A binder for this site on a DUF2059 domain-containing protein from Flavobacterium faces a mixed chemical problem. Leucine and isoleucine side chains on helices lie close to lysines, glutamates and loop serines, so covering the nonpolar surface also means accommodating polar neighbours. The binder is a nanobody, numbered sequentially along its chain, as is the target. All structures and outcomes here are computed, not measured.

Target: MKKKLLIMSMLFGVFSFSNAQSIGDLTKSANSTASKAASAATNSFDVAGIANQVMGLLSPKLKLSESQKPLVNSLVNELLNKKKNILPTAVSDKAGYASKMTAIRDLFPAKMKKIIKPEQYTALLGLLPKSASSPSVLTKMLY

Starting nanobody: QVQLQESGGGLVQAGGSLRLSCAASGNISSISYMGWYRQAPGKEREFVAAIFWDGMIVYADSVKGRFTISRDNAKNTVYLQMNSLKPEDTAVYYCASNSPDYWGQGTQVTVSS

Predicted structure:
Amino acid sequence: MKKKLLIMSMLFGVFSFSNAQSIGDLTKSANSTASKAASAATNSFDVAGIANQVMGLLSPKLKLSESQKPLVNSLVNELLNKKKNILPTAVSDKAGYASKMTAIRDLFPAKMKKIIKPEQYTALLGLLPKSASSPSVLTKMLY
Amino acid sequence: QVQLQESGGGLVQAGGSLRLSCAASGNISSISYMGWYRQAPGKEREFVAAIFWDGMIVYADSVKGRFTISRDNAKNTVYLQMNSLKPEDTAVYYCASNSPDYWGQGTQVTVSS
């Protein structure tokens, strides 16, 4: 029931739940809610399913070649696994999460540029989501 | 144009090791990565490993921890050290480079049980 705490809060300010044991019940309740939301987001993050959706978009839109498809798929899976590993911190360490997701957002086009031709790269740039609210399947990987 | 030449394939017992080499020649300044792919009989070609000019390395999950890709920049050669080989690793191994796709002729690796 903390659906709005799900990964939609991709770019964080410095809002964090630091806790002191002396006020444990209030802090514990707030941290427990955030922890449940982070755990639910992590548990529902289907790397294989999202990778298939991302490849379903990228392969035809970029016209990926035989040699490019498996390499792009490996990159997509790598980045999705990196995101899955940091998802538990999305609420408890918003600044840390935002920093690590920014790195993924920078890394994806940089690594893709090394795999694909210039015209394919231009097409990729047109597909990149601009914010966490973008309806693109790429938002699931990059925000 | 880029030409890729594989070598180092052969027959090896399960648990053994082989080292594949891929030498690149021609317009090698256009290469941003070199990689290894393999194709077993009746199967689709699959990715094995790649090394990028900036040193980034990617492995398929099935070979992580057993295979190591490396590059000798002076020789424009990429190596695939294959350890702890399994019968499932039996395939023709192809070297490839990026855009446009260049492929070697392939080298047979056979792992007997």

Each design makes one swap in the parent, the best design so far, and is compared with it.

## Design 1: position 54

The first swap is aspartate 54 to serine, in CDR2. Asp54 packs against target Lys114 and forms a salt bridge with it. The change is predicted to hurt binding, and the model finds no reliable pose. Serine is short and neutral, so it probably cannot replace the charge pairing.

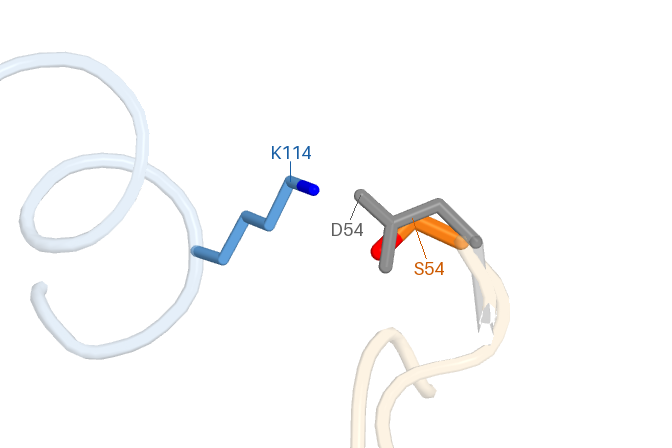
Aspartate 54 to serine near target Lys114, overlaid on the parent's pose, with the old side chain gray, the new one orange and target residues blue. Here and below, any dashes link polar atoms that lie close in one sampled model; the text goes by what most predictions agree on, which may be fewer bonds.

## Design 2: position 54

Aspartate 54 to leucine puts a nonpolar side chain of similar size in place of target Lys114's salt-bridge partner. Incorporating it is expected to reduce affinity sharply, and the pose is uncertain. Leucine could lie against the lysine's carbon chain, but offers nothing to its charged tip.

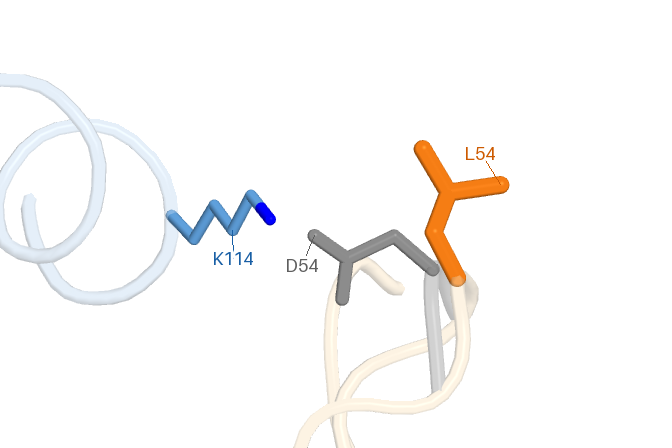
Aspartate 54 to leucine near target Lys114, overlaid on the parent's pose.

## Design 3: position 100

Proline 100 to tyrosine changes a CDR3 residue that only grazes target Lys117. The model indicates a weaker interface. Tyr100 makes no lasting contact, and the neighbouring Asp101 loses its hydrogen bond to target Ser65. Proline's rigid ring may help to position that neighbour.

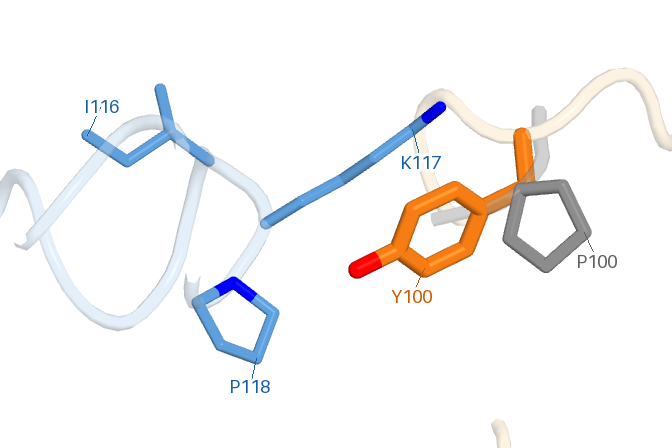
Proline 100 to tyrosine, with target Ile116, Lys117 and Pro118.

## Design 4: position 54

Consider aspartate 54 to glutamine, again at the salt bridge with target Lys114. Predicted binding suffers badly, and no dependable pose emerges. Glutamine can form hydrogen bonds but has no charge, which suggests that polarity alone is insufficient here.

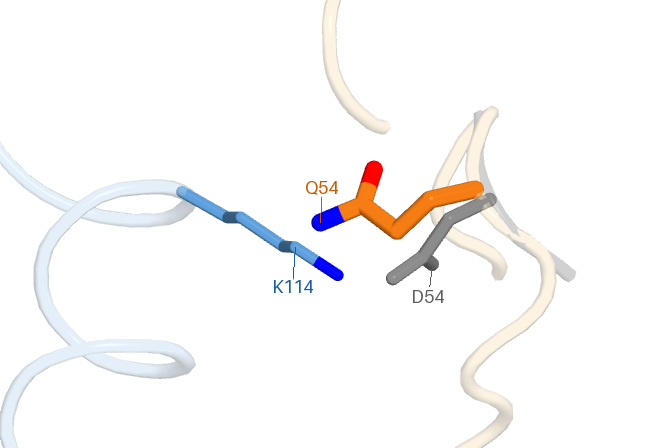
Aspartate 54 to glutamine near target Lys114, overlaid on the parent's pose.

## Design 5: position 101

Aspartate 101 to asparagine alters a CDR3 residue that hydrogen-bonds to target Ser65 and Ser67. Incorporating it lowers the expected affinity and leaves the pose unresolved. The amide keeps nearly the same shape but turns an acceptor oxygen into a donor group, so these serines probably prefer the charged carboxylate.

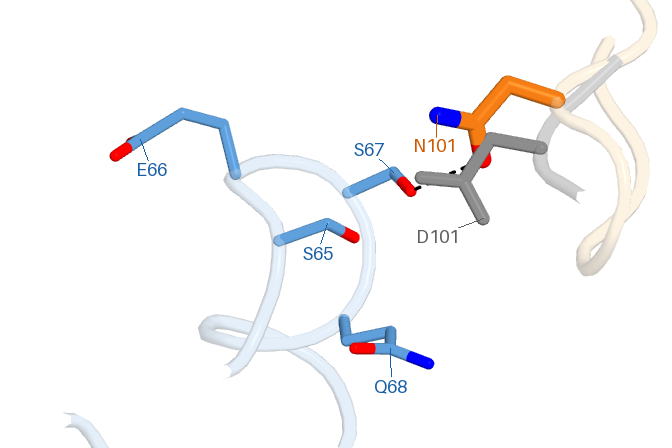
Aspartate 101 to asparagine, with target Ser65, Glu66, Ser67 and Gln68.

## Design 6: position 101

Aspartate 101 to isoleucine makes the partner of target Ser65 and Ser67 branched and nonpolar. The model shows a much weaker interface and cannot place the nanobody confidently. Isoleucine's side chain forms no hydrogen bonds, likely leaving the serines unsatisfied.

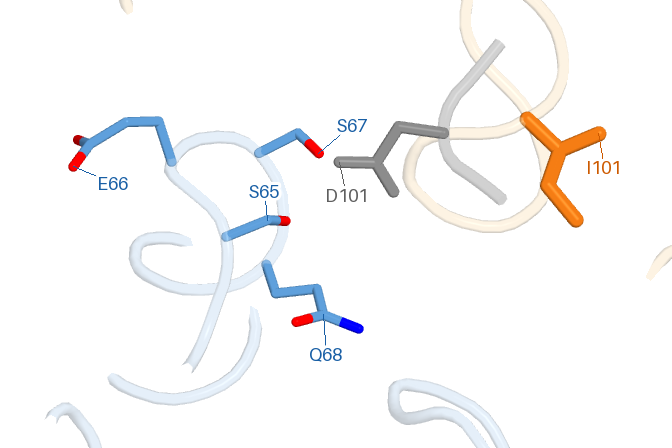
Aspartate 101 to isoleucine, with target Ser65, Glu66, Ser67 and Gln68.

## Design 7: position 99

Next is serine 99 to lysine, at a CDR3 position that rests against target Lys117. The swap is predicted to impair binding, with no clear pose. A long, positive side chain may crowd the loop or repel the target's lysine.

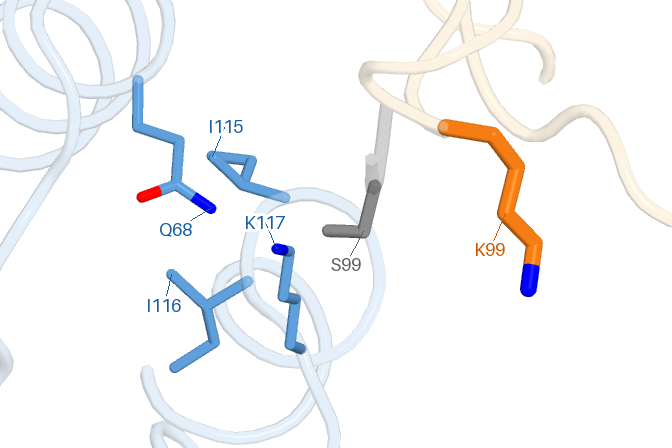
Serine 99 to lysine, with target Gln68, Ile115, Ile116 and Lys117.

## Design 8: position 98

Asparagine 98 to leucine replaces a CDR3 residue with no persistent target contact. Incorporating it reduces the computed affinity, and the pose is doubtful. Contacts do not explain this, although a bulky nonpolar group might disturb the loop's shape.

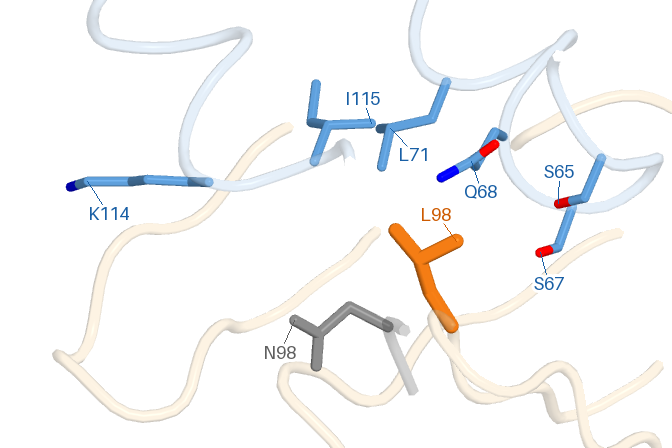
Asparagine 98 to leucine, with target Ser65, Ser67, Gln68, Leu71, Lys114 and Ile115.

## Design 9: position 101

Aspartate 101 to methionine places a flexible, largely nonpolar chain where the carboxylate bonds to target Ser65 and Ser67. According to the model, the interface weakens greatly and no pose is convincing. Flexibility apparently cannot compensate for losing strong hydrogen-bond acceptors.

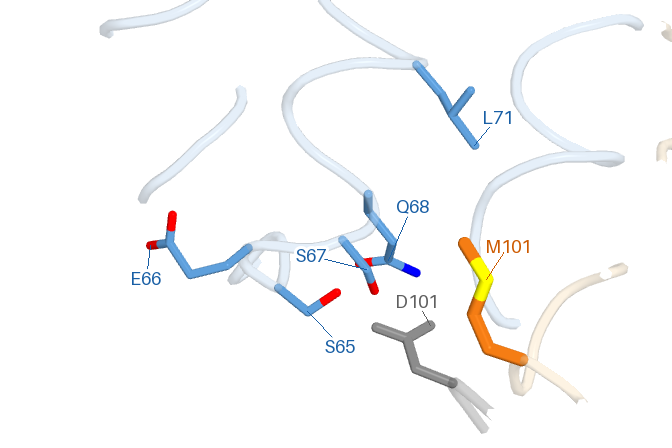
Aspartate 101 to methionine, with target Ser65, Glu66, Ser67, Gln68 and Leu71.

## Design 10: position 33

In CDR1, tyrosine 33 to glutamate replaces a ring that packs against target Leu71 and Ile115. Predicted binding is far poorer, and the placement is unreliable. The swap probably both removes nonpolar packing and brings a charge onto a surface that cannot solvate it.

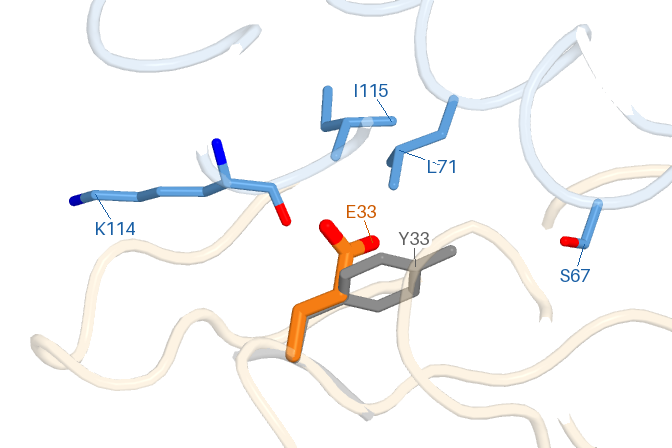
Tyrosine 33 to glutamate near target Ser67, Leu71, Lys114 and Ile115, overlaid on the parent's pose.

## Design 11: position 99

Serine 99 to glycine removes the side chain that lies against target Lys117. Incorporating it is expected to boost affinity, and this design becomes the parent. Gly99 only brushes Lys117, but the nanobody's Asp101 gains a hydrogen bond to the backbone of target Glu66. Given the lysine result, this position seems to favor minimal bulk, perhaps letting CDR3 settle against the target's loop.

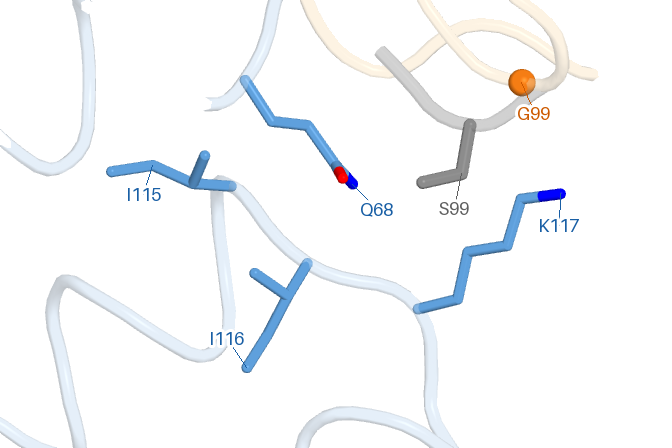
Serine 99 to glycine, with target Gln68, Ile115, Ile116 and Lys117.

## Design 12: position 101

Aspartate 101 to glutamine is made in the new parent. Here Asp101 hydrogen-bonds to target Ser65 and Ser67 and to the backbone of Glu66 and Ser67, and also packs against Ser67. The modelled interface is much weaker, with no settled pose. Glutamine is neutral like asparagine and also longer, so it likely misses both the charge and the geometry.

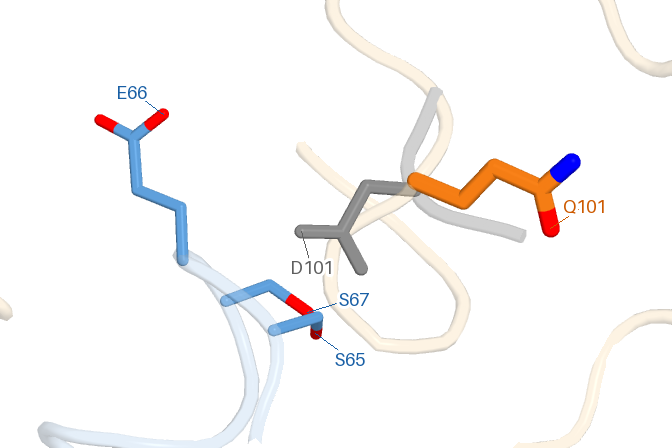
Aspartate 101 to glutamine near target Ser65, Glu66 and Ser67, overlaid on the parent's pose.

## Design 13: position 101

Consider aspartate 101 to tyrosine, within the same hydrogen-bond network on target Ser65, Glu66 and Ser67. It is predicted to hurt binding severely, and the pose remains undetermined. A hydroxyl at the end of a large ring is probably a poor substitute for a compact carboxylate.

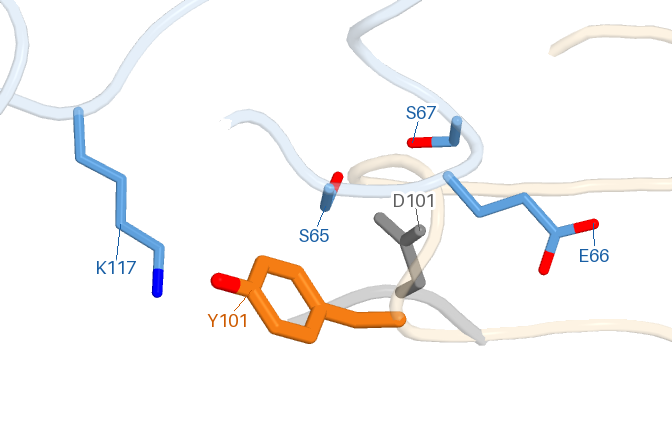
Aspartate 101 to tyrosine near target Ser65, Glu66, Ser67 and Lys117, overlaid on the parent's pose.

## Design 14: position 52

Phenylalanine 52 to proline changes a CDR2 residue packed against target Leu71, Lys114 and Ile115. Incorporating it cuts the expected affinity steeply, and no trustworthy pose results. Proline covers much less nonpolar surface and may also distort the backbone leading to the nanobody's Asp54.

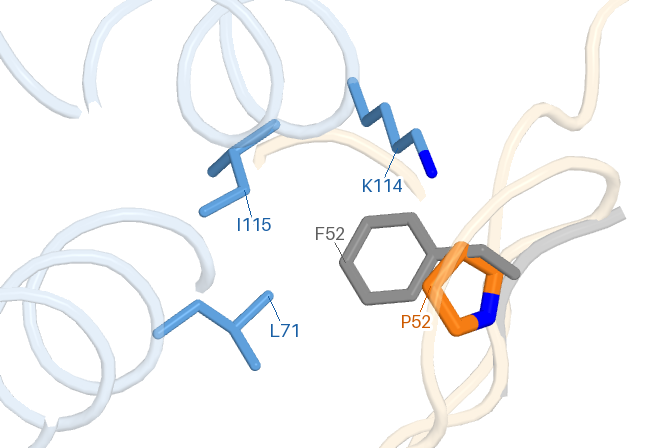
Phenylalanine 52 to proline near target Leu71, Lys114 and Ile115, overlaid on the parent's pose.

## Design 15: position 58

Valine 58 to tyrosine enlarges a CDR2 residue that scarcely reaches target Leu71 and Ser74. The model indicates a stronger interface, and the swap is carried forward. Tyr58 packs against target Ser74 and Leu75 and hydrogen-bonds to Glu78. Its ring and hydroxyl likely suit this mixed helical surface by spanning a gap that valine leaves.

Other contacts shift. The nanobody's Gly99 backbone bonds to target Ser67, Pro100 packs against Ser65, and Asp101 forms a salt bridge with Lys117. Meanwhile Tyr33 loses a hydrogen bond to target Ser67, and Tyr37 and Met56 stop packing against Pro70 and Lys114, respectively.

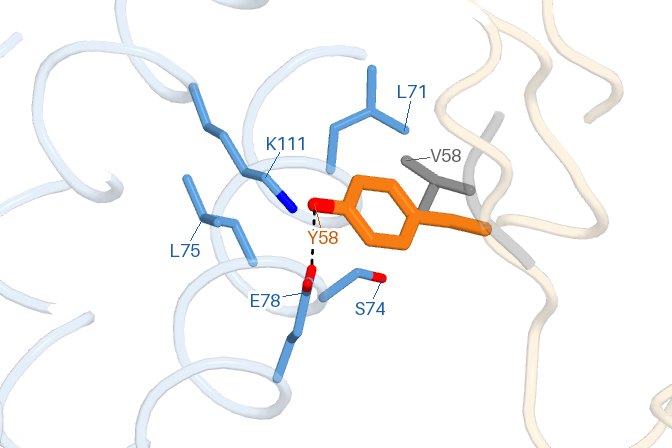
Valine 58 to tyrosine, with target Leu71, Ser74, Leu75, Glu78 and Lys111.

## Design 16: position 98

Next is asparagine 98 to glycine, where the parent still has no lasting target contact. The swap is predicted to help binding, and this design becomes the parent. Gly98 only grazes target Ser67, but in CDR1, Ser32 gains a hydrogen bond to the target's Lys114 backbone, and Tyr33 bonds to Ser67 and packs against Ile115. The contacts just acquired by Gly99, Pro100 and Asp101 disappear. Taken with the leucine result, this suggests that less bulk at position 98 lets CDR1 seat more closely.

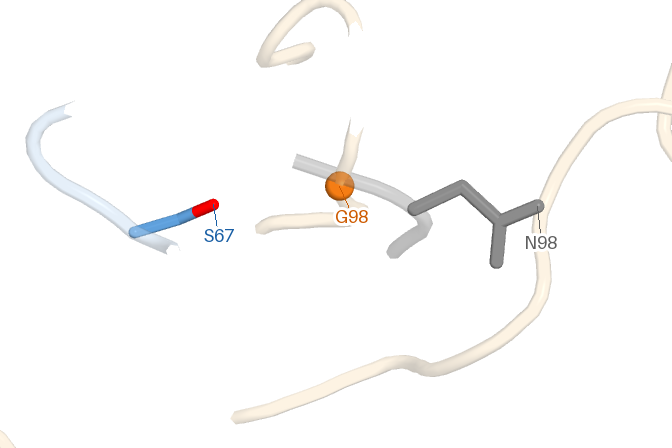
Asparagine 98 to glycine, with target Ser67.

## Design 17: position 54

Aspartate 54 to proline puts a rigid ring in place of the residue that packs and pairs with target Lys114. Incorporating it greatly reduces the computed affinity. Pro54 hardly meets the lysine. The nanobody's Ala50 and Met56 lose their packing on target Leu71 and Lys114, respectively, and Asp101 loses its bond to the Glu66 backbone. Loss of the charge, perhaps with backbone strain, seems to loosen the wider interface.

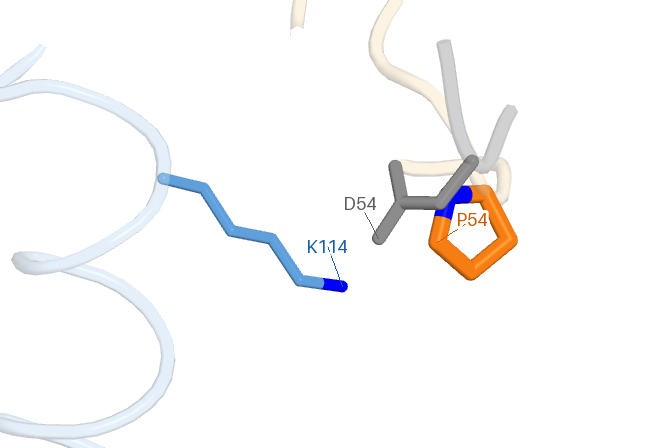
Aspartate 54 to proline, with target Lys114.

## Design 18: position 54

Aspartate 54 to isoleucine sets a branched hydrocarbon at the salt bridge with target Lys114. The model gives a far weaker interface and no secure pose. As with every other replacement here, the missing negative charge is the likeliest cause.

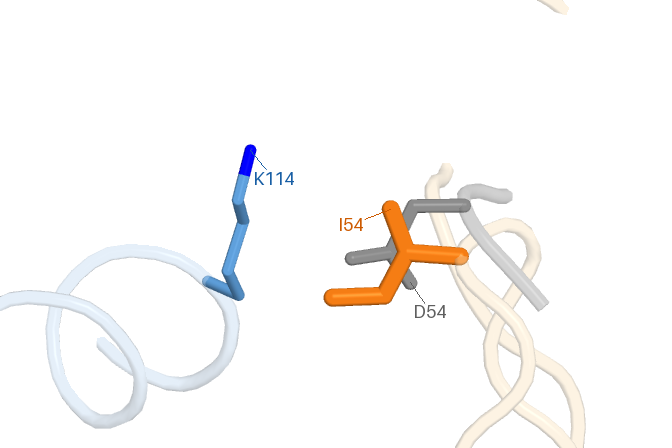
Aspartate 54 to isoleucine near target Lys114, overlaid on the parent's pose.

## What the predictions favor

Design 16 is the best overall, combining serine 99 to glycine, valine 58 to tyrosine and asparagine 98 to glycine. It is predicted to bind far better than the starting nanobody, with a confidently modelled interface.

Final nanobody: QVQLQESGGGLVQAGGSLRLSCAASGNISSISYMGWYRQAPGKEREFVAAIFWDGMIYYADSVKGRFTISRDNAKNTVYLQMNSLKPEDTAVYYCASGGPDYWGQGTQVTVSS

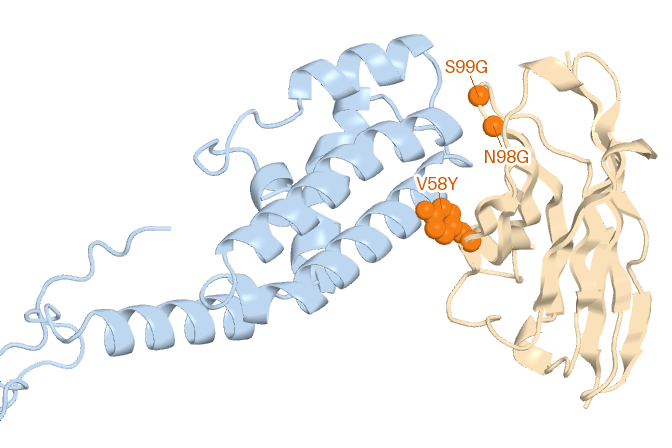
The final complex, with the target pale blue, the nanobody pale orange and side chains that differ from the start as orange spheres.

The predictions favor aspartates at two nanobody positions: Asp54 to pair with target Lys114, and Asp101 to hydrogen-bond with the loop from Ser65 to Ser67. They favor keeping the aromatic Tyr33 and Phe52 over the patch around target Leu71 and Ile115, although each was tested with only one drastic swap. Tyr58 extends the interface to target Leu75 and Glu78. In CDR3, glycines at 98 and 99 and the original Pro100 are preferred, apparently for their effects on neighbouring contacts.

Framework residues also meet the target, though none was varied. Tyr37, Phe47 and Trp103 cover the stretch from target Glu66 to Leu71, and Arg45 forms a salt bridge with Glu66.

The predictions argue against neutralizing either aspartate, even with a polar substitute, placing a negative charge at position 33 or proline at 52, and adding bulk at positions 98 to 100.